The starting design was a 76-residue helical minibinder modelled against a response regulatory domain-containing protein from a Candidatus Rokubacteria bacterium, which it met through its third and fourth helices. All structures and binding effects described here were computed rather than measured.

Target sequence: MMVSPVWISAAAKSSIISVYDGPVPQSDAPRRRILVVDDEQDIIDILQEHLATTYDVTSARDGRRALELVRATRPDLIFLDIAMRGIDGMDVLKAVKDFDPTIPVITITANTDTSLAAEVIKRGAFSYLPKPFDFRYLEHLAASALSR

Starting design: MSEEEEREIMRLFIEAVAAGDYEKAEEYLDEMVEYIRKNKVLRYYYRHFSKYKRAGDREKARAIFELIAEYARRMQ

The two are predicted to dock like this:
């Protein structure tokens, strides 16, 4: 897939969708909110750069701050680094699901081990995303999680 | 480097990756180092490429070329 997110499929273009070639006047609906949780600022930076064109993005560098933001803002989607200093990421996943099981959590890991992926799904994660990111896959996961 | 030159080298990189000419792809990538520094996603990928290259992991280094090429196609 090589087209940008602004590319609309031929079927969508032939439907009722208005075509506007300047800055798109957004509907009054608020942008979906994404929380990015990772203790590495570089990871936060690249996710914010990529996602902020479409979503309202907030970030946290540790689990305590992440849970404060979950309670304060109730994000529509969370990207959560499971490898954040060992057990902190799994504790955050559990706490988010205890707070509101309807908030999708996409876990991030440097580990491509399929047993870790299965474990996070078993614990209620919507999906997982290995590093280094495939940003097309990331966009697909975000759209899928938010379309629920 | 001018914006036109950056775009042309990136296009040549994409073509080299598609052709499986990873030696040529690496040469083009080296010509784009300053351009890569300006883009956080490309810097992220380049960091992983450098790591795998130093480790001698040719398969993973080549997989990074595919990720860069795919990301760059969206910018064309």
């Amino acid at each position: 897939m090589m087209v940008s997110p602004v590319w609309i499929s031929a079927a969508a273009k032939s439907s009722i969708i208005s075509v506007y070639d300047g800055p798109v006047p957004q509907s009054d609906a608020p942008r979906r909110r994404i929380l990015v949780v990772d203790d590495e600022q570089d990871i936060i930076d690249i996710l914010q750069e990529h996602l902020a064109t479409t979503y309202d993005v907030t970030s946290a560098r540790d689990g305590r701050r992440a849970l404060e933001l979950v309670r304060a803002t109730r994000p529509d989607l969370i990207f959560l680094d499971i490898a954040m200093r060992g057990i902190d990421g799994m504790d955050v996943l559990k706490a988010v699901k205890d707070f509101d099981p309807t908030i999708p959590v996409i876990t991030i890991t440097a580990n491509t081990d399929t047993s870790l992926a299965a474990e996070v799904i078993k614990r209620g994660a919507f999906s997982y995303l290995p590093k280094p990111f495939d940003f097309r896959y990331l966009e697909h996961l975000a759209a899928s999680a938010l379309s629920r | 480097m001018s914006e036109e030159e950056e775009r042309e080298i990136m296009r040549l990189f994409i073509e080299a990756v598609a052709a499986g000419d990873y030696e040529k792809a690496e040469e083009y990538l080296d010509e784009m180092v300053e351009y890569i520094r300006k883009n956080k996603v490309l810097r992220y990928y380049y960091r992983h490429f450098s790591k795998y290259k130093r480790a001698g992991d040719r398969e993973k280094a080549r997989a990074i070329f595919e990720l860069i090429a795919e990301y760059a196609r969206r910018m064309q």

The site centred on the target's Pro132, Phe133 and Asp134 loop and the adjoining Phe135. From the binder's third helix, Tyr44 and Tyr45 hydrogen-bonded to the backbone of Phe133, and Tyr44 also lay against the target's Ile43, Ile46 and Pro132. The binder's Val41 and Tyr45 touched Phe135, its His48 and Ile64 touched Pro132, and its Leu67 rested on Asp134. At the margins, the binder's Lys40 lay against Asp45 and Glu49, while its Arg47, Glu70 and Arg74 formed salt bridges with Asp42, Arg136 and Glu139, respectively. Each mutant was made from, and compared with, the best design up to that point, called the working design. Edits always refer to the binder.

The first mutant, Y45W+E70W, was expected to be a weaker binder. It could not be placed on the target with confidence, so its new contacts were unknown. Tryptophan is bulkier than Tyr45 and lacks its hydroxyl, and at position 70, in the fourth helix, it offers no charge to the target's Arg136. Either edit could have been responsible.

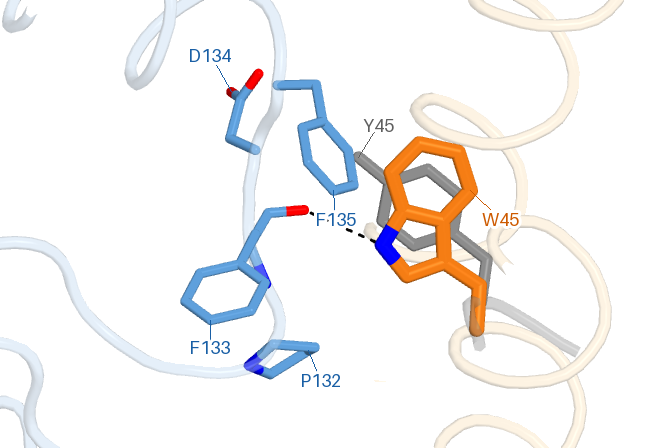
Y45W beside the target's Pro132 to Phe135, with the old side chain in gray, the new one in orange and target residues in blue. Throughout, dashed lines are the polar contacts of just the one model drawn; the description keeps to bonds found in a majority of the models.

With K40E, the modelled interface deteriorated. Lys40, in the third helix, had lain against the target's acidic Asp45 and Glu49, and the edit put a negative charge beside them. Repulsion was the likely cause, although no reliable pose emerged to show it.

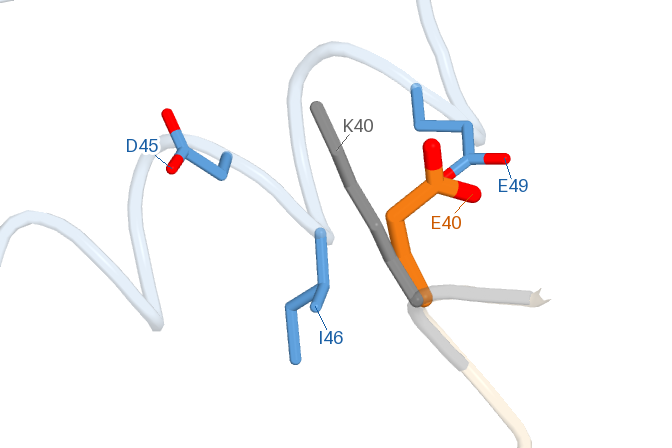
K40E laid onto the earlier design's pose, near the target's Asp45, Ile46 and Glu49.

The mutant Y45T ranked far lower, and its position on the target was uncertain. Threonine keeps a hydroxyl, but on a short, branched side chain that is also less suited to a helix. It probably could neither reach the target's Phe133 backbone nor cover Phe135 as the tyrosine had.

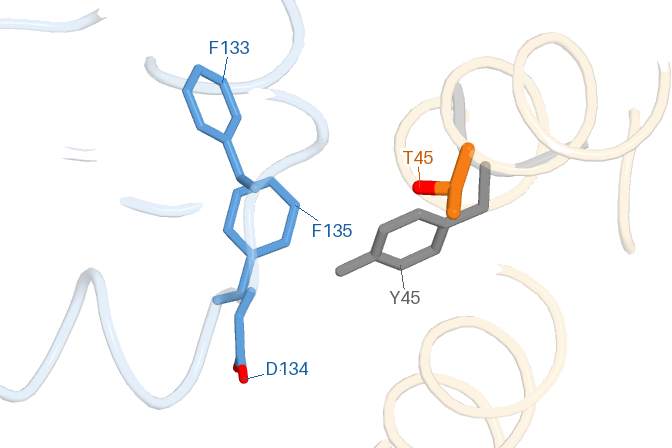
Y45T superposed on the earlier design's pose, with the target's Phe133, Asp134 and Phe135.

L67T+R74L, both in the fourth helix, weakened the modelled interaction. Threonine offered less surface than Leu67 had laid on the target's Asp134, and leucine could not reproduce the salt bridge from Arg74 to Glu139. The binding mode was unresolved, and the two effects could not be separated.

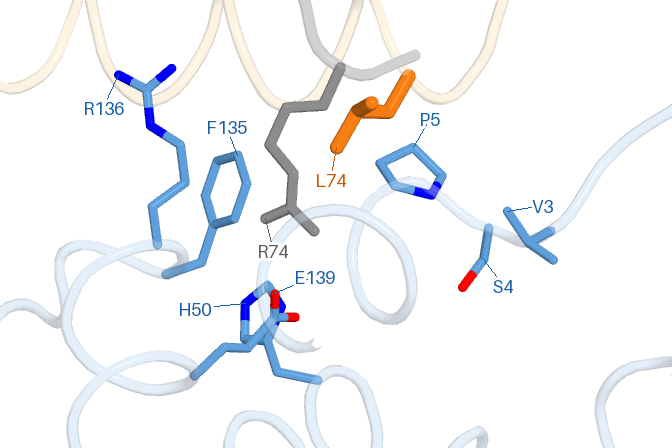
R74L with nearby target residues, including Phe135, Arg136 and Glu139.

The pair R47I+E70T was also expected to hurt. It removed the charges that had paired with the target's Asp42 and Arg136, one from each contacting helix. Losing these bridges was a plausible explanation, but without a trustworthy pose or separate mutants, neither edit could be singled out.

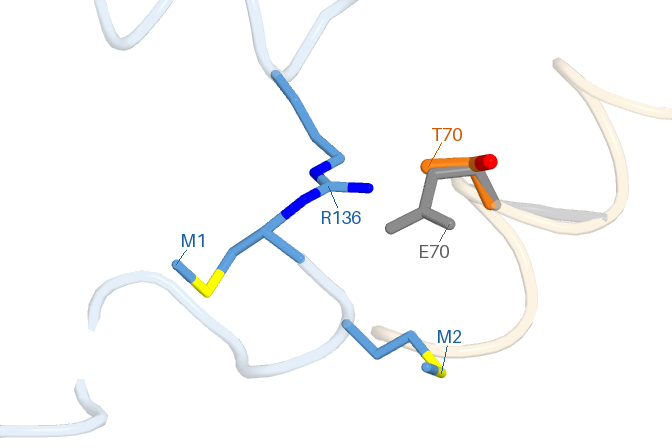
E70T laid onto the earlier design's pose, near the target's Met1, Met2 and Arg136.

For K40N+Y45M, the modelled interface deteriorated sharply, and no dependable pose was found. Asparagine withdrew the positive charge beside the target's Asp45 and Glu49, while methionine replaced the ring that had lain on Phe135 with a flexible chain. This mutant alone could not apportion the loss.

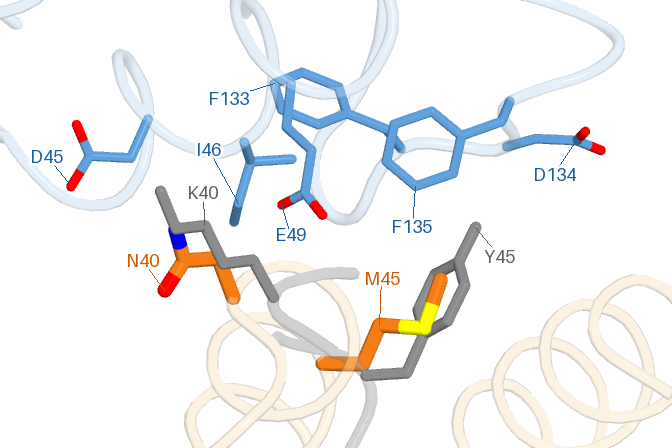
K40N+Y45M with the target's Asp45, Ile46, Glu49 and Phe133 to Phe135.

Y52R left the ranking essentially unchanged. Tyr52, further along the third helix, had only grazed the target's Pro132, and arginine did the same. Elsewhere, the salt bridge from the binder's Arg47 to Asp42 disappeared, which suggested that it was not essential by itself. The edit was not retained.

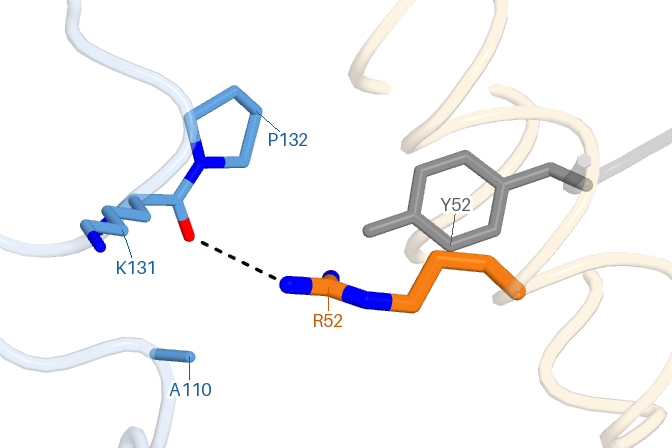
Y52R near the target's Ala110, Lys131 and Pro132.

On its own, E70L was predicted to weaken binding. Leucine suits a helix well, but it cannot replace the charge pairing between Glu70 and the target's Arg136, and the mutant had no well-defined placement. The result fitted both earlier mutants that had removed this glutamate, and pointed to a preference for an acidic side chain.

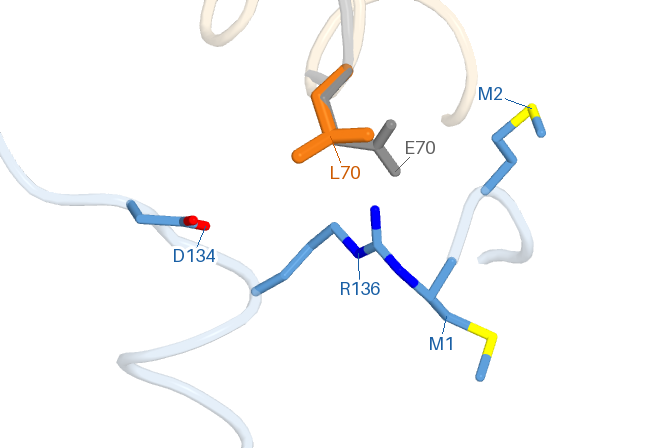
E70L overlaid on the earlier design's pose, with the target's Met1, Met2, Asp134 and Arg136.

The single edit Y45M gave a much weaker modelled interaction, again with no reliable pose. Replacing Tyr45 was therefore enough to produce a loss like that of K40N+Y45M. Neither a hydrophobic chain nor threonine's hydroxyl had sufficed, so the site seemed to need tyrosine's combination of a ring against the target's Phe135 and a hydrogen bond to the Phe133 backbone.

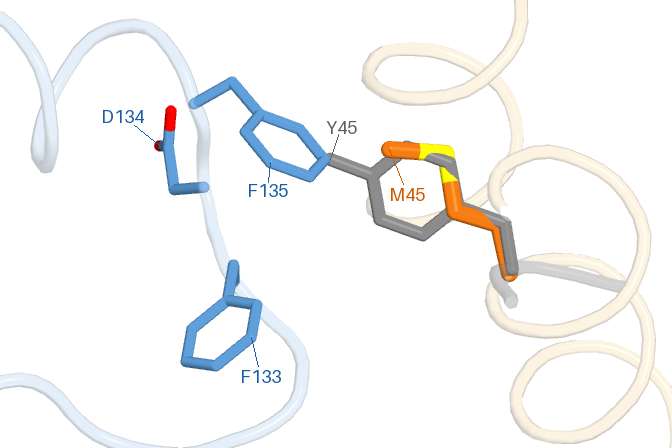
Y45M beside the target's Phe133, Asp134 and Phe135.

With H48Y, the modelled interface improved. His48, in the third helix, had rested on the target's Pro132, and tyrosine kept that contact while extending to Lys131. Aromatic rings stack well against proline and the aliphatic part of lysine, so the larger ring probably covered this patch more fully. Although the binder's Lys40 lost touch with Asp45, this mutant became the working design.

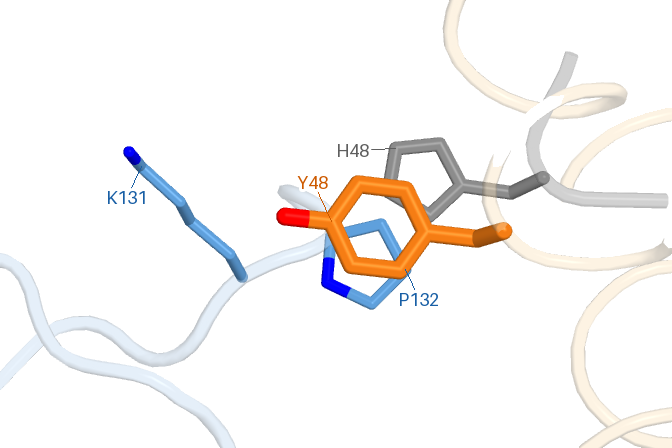
H48Y with the target's Lys131 and Pro132.

Y48F then ranked about level with the working design. Phenylalanine lay against the target's Lys131 and Pro132 just as tyrosine had, implying that the gain at this position came from the ring and owed little to the hydroxyl. Tyr48 was kept.

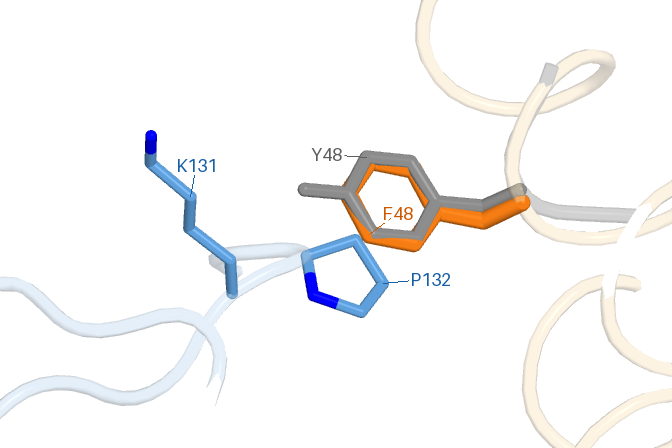
Y48F alongside the target's Lys131 and Pro132.

The mutant V41S+R47K was expected to be a much stronger binder. In the working design, Val41 had lain against the target's Ile46, whereas serine hydrogen-bonded to His50 and touched Phe135. Further along the third helix, Arg47 had only brushed Glu40, Asp42 and Ile43, whereas lysine formed a salt bridge with Asp42. The binder's Tyr44 and Tyr71 both gained contact with Phe135, while Tyr44 left Ile43, and Tyr45 and Leu67 left Pro132. A smaller residue at position 41 may have let the binder settle around Phe135, but neither edit was tested alone. Both were carried forward.

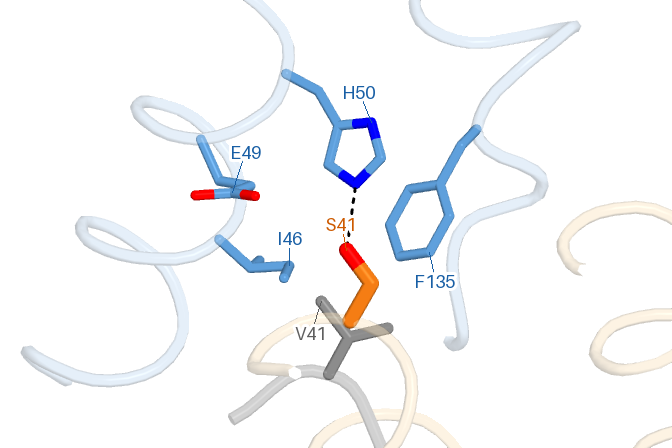
V41S among the target's Ile46, Glu49, His50 and Phe135.

S41H+I64V caused a large deterioration in the modelled interface. Histidine lay against the target's Ile46, Glu49 and Phe135 but lacked serine's hydrogen bond to His50, and Val64, in the fourth helix, scarcely reached Pro132. The binder's Tyr44 and Tyr71 came away from Phe135, which was evidently not offset by new contacts from Tyr44 to Ile43, Tyr45 to Pro132 and Tyr48 to Lys131. The bulkier residue at position 41 may have undone the close fit.

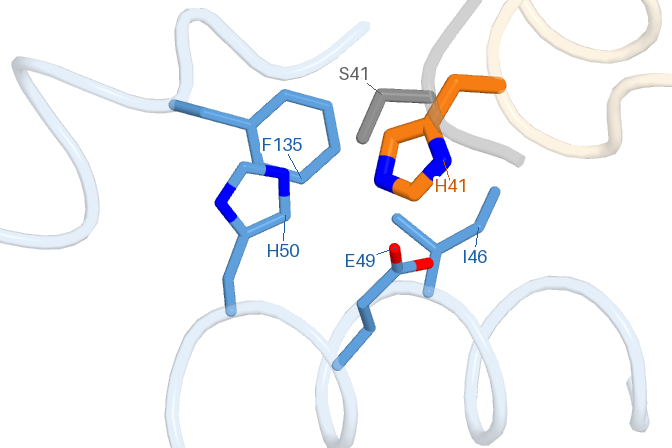
S41H with the target's Ile46, Glu49, His50 and Phe135.

The combination S41H+Y45L also ranked far lower, and the model could not settle on a pose. It replaced both the serine that bonded to the target's His50 and the tyrosine that bonded to the Phe133 backbone. Leucine has neither a ring nor a polar group, so the earlier results at position 45 offered a sufficient explanation, though histidine may have contributed.

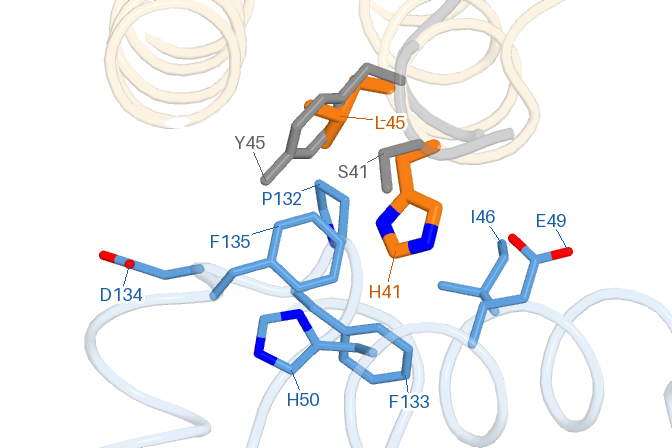
S41H+Y45L with the target's Ile46, Glu49, His50 and Pro132 to Phe135.

Alone, I64V made no appreciable difference to predicted binding. The shorter side chain largely withdrew from the target's Pro132, while the binder's Tyr45 gained contact with that proline and Tyr48 with Lys131. This tolerance implicated histidine as the main cause of the loss in S41H+I64V. Ile64 remained in the working design.

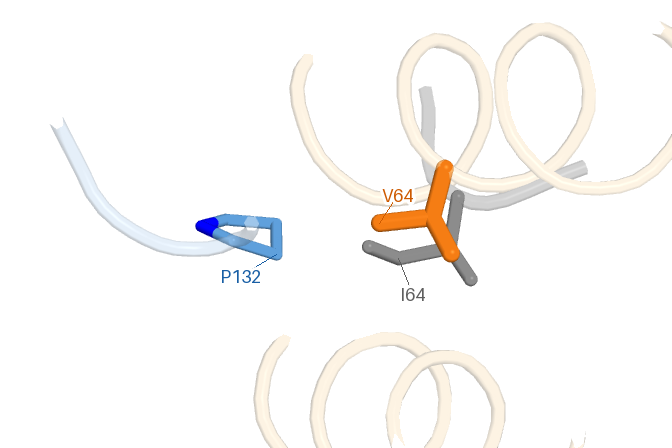
I64V next to the target's Pro132.

For S41A+L67F, the modelled interaction became much weaker. Alanine, having no hydroxyl, lost the bond to the target's His50 and made only glancing contact with Ile46 and Phe135. Phe67 reached Pro132 as well as Asp134. Elsewhere, the binder's Lys40 gained a salt bridge with Asp45, Tyr45 met Pro132, and Tyr44 exchanged Phe135 for Ile43. Small size alone might therefore have been insufficient at position 41, but the larger ring at 67 could equally have disturbed the fit.

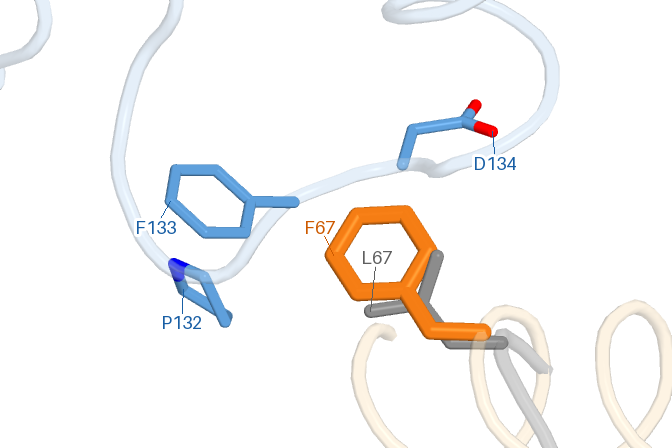
L67F beside the target's Pro132, Phe133 and Asp134.

A18E was predicted to be roughly neutral. Position 18 lay in the first helix, away from the site, and neither alanine nor glutamate made a persistent contact with the target. The edit was not taken further.

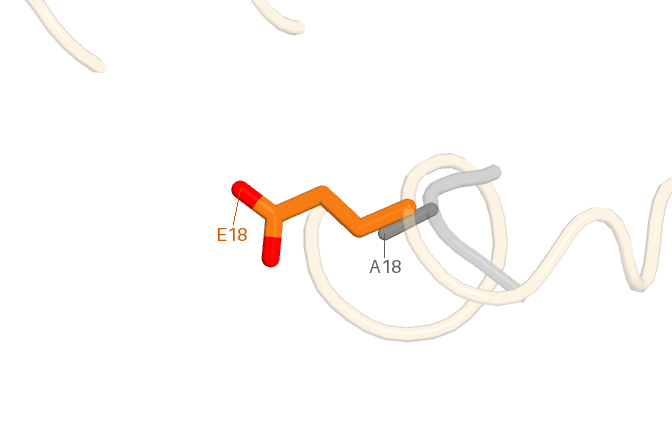
A18E, with no target residue close enough to be drawn.

The mutant A61I+A72G ranked higher and became the working design. Both positions lay in the fourth helix, and neither engaged the target consistently before or after, so the contacts did not explain the gain. A subtle change in the packing of the binder's own helices was possible, but the contribution of each edit remained unknown.

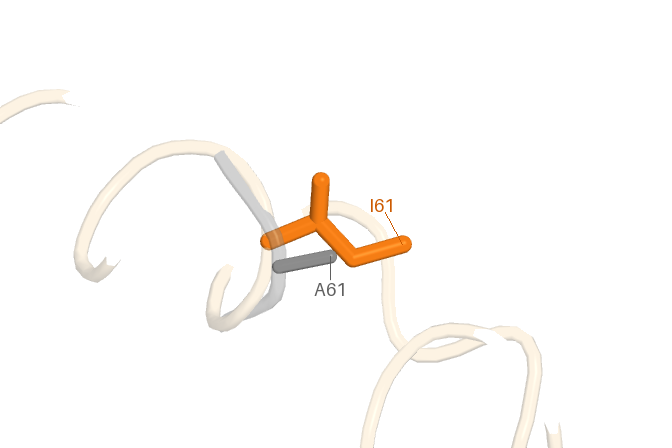
A61I, which has no target residue near enough to show.

S41H+Y52F was expected to hurt considerably. Here histidine did hydrogen-bond to the target's His50, besides lying against Ile46, Glu49 and Phe135, but the binder's Tyr71 again lost contact with Phe135. Phe52 lacked even tyrosine's faint contact with Pro132. Since position 52 had tolerated arginine, histidine was the likelier cause, suggesting that a bond to His50 was not enough when it came from a bulky side chain.

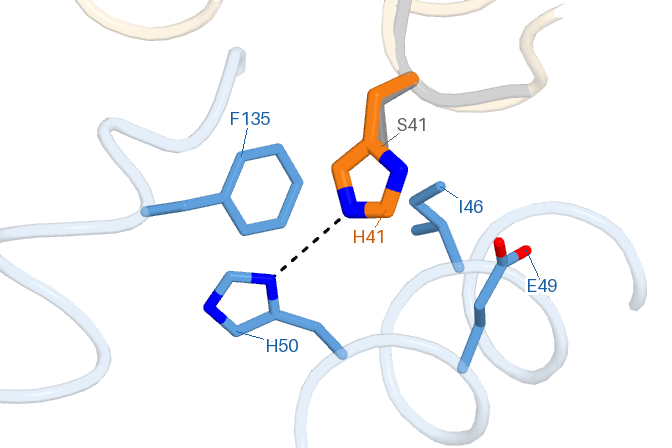
S41H with the old binder laid onto the new pose, among the target's Ile46, Glu49, His50 and Phe135.

The best design overall carried V41S+R47K+H48Y+A61I+A72G. It ranked far above the starting design, and its interface was predicted with confidence.

Final design: MSEEEEREIMRLFIEAVAAGDYEKAEEYLDEMVEYIRKNKSLRYYYKYFSKYKRAGDREKIRAIFELIAEYGRRMQ

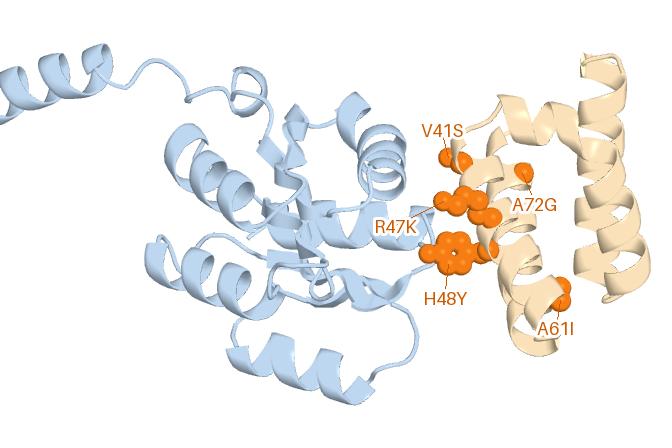
The whole final complex, with the target in pale blue, the binder in pale orange and side chains that differ from the start as orange spheres.

Taken together, the predictions favored a binder that gathered aromatic rings around the target's Pro132 and Phe135 and hydrogen-bonded to the Phe133 backbone. The binder's Tyr45 was the clearest requirement, since every mutant that replaced it ranked lower. Tyr44 and Tyr71 completed the cover of Phe135, although neither was edited. Position 48 did better with tyrosine or phenylalanine against Pro132 than with histidine. At position 41, the evidence, all from paired edits, favored a small polar serine that could bond to His50 without crowding Phe135.

Around this centre, the predictions favored complementary charges: Glu70 opposite the target's Arg136, Lys40 near its acidic Asp45 and Glu49 and, less certainly, Lys47 and Arg74 opposite Asp42 and Glu139. Leu67 was best left in place on the available evidence, positions 18, 52 and 64 tolerated the single edits tried, and Ile61 with Gly72 was favored for reasons that remained unclear. The changes to avoid were a non-aromatic residue at position 45, a bulky histidine at 41, a negative charge at 40 and the loss of the acid at 70.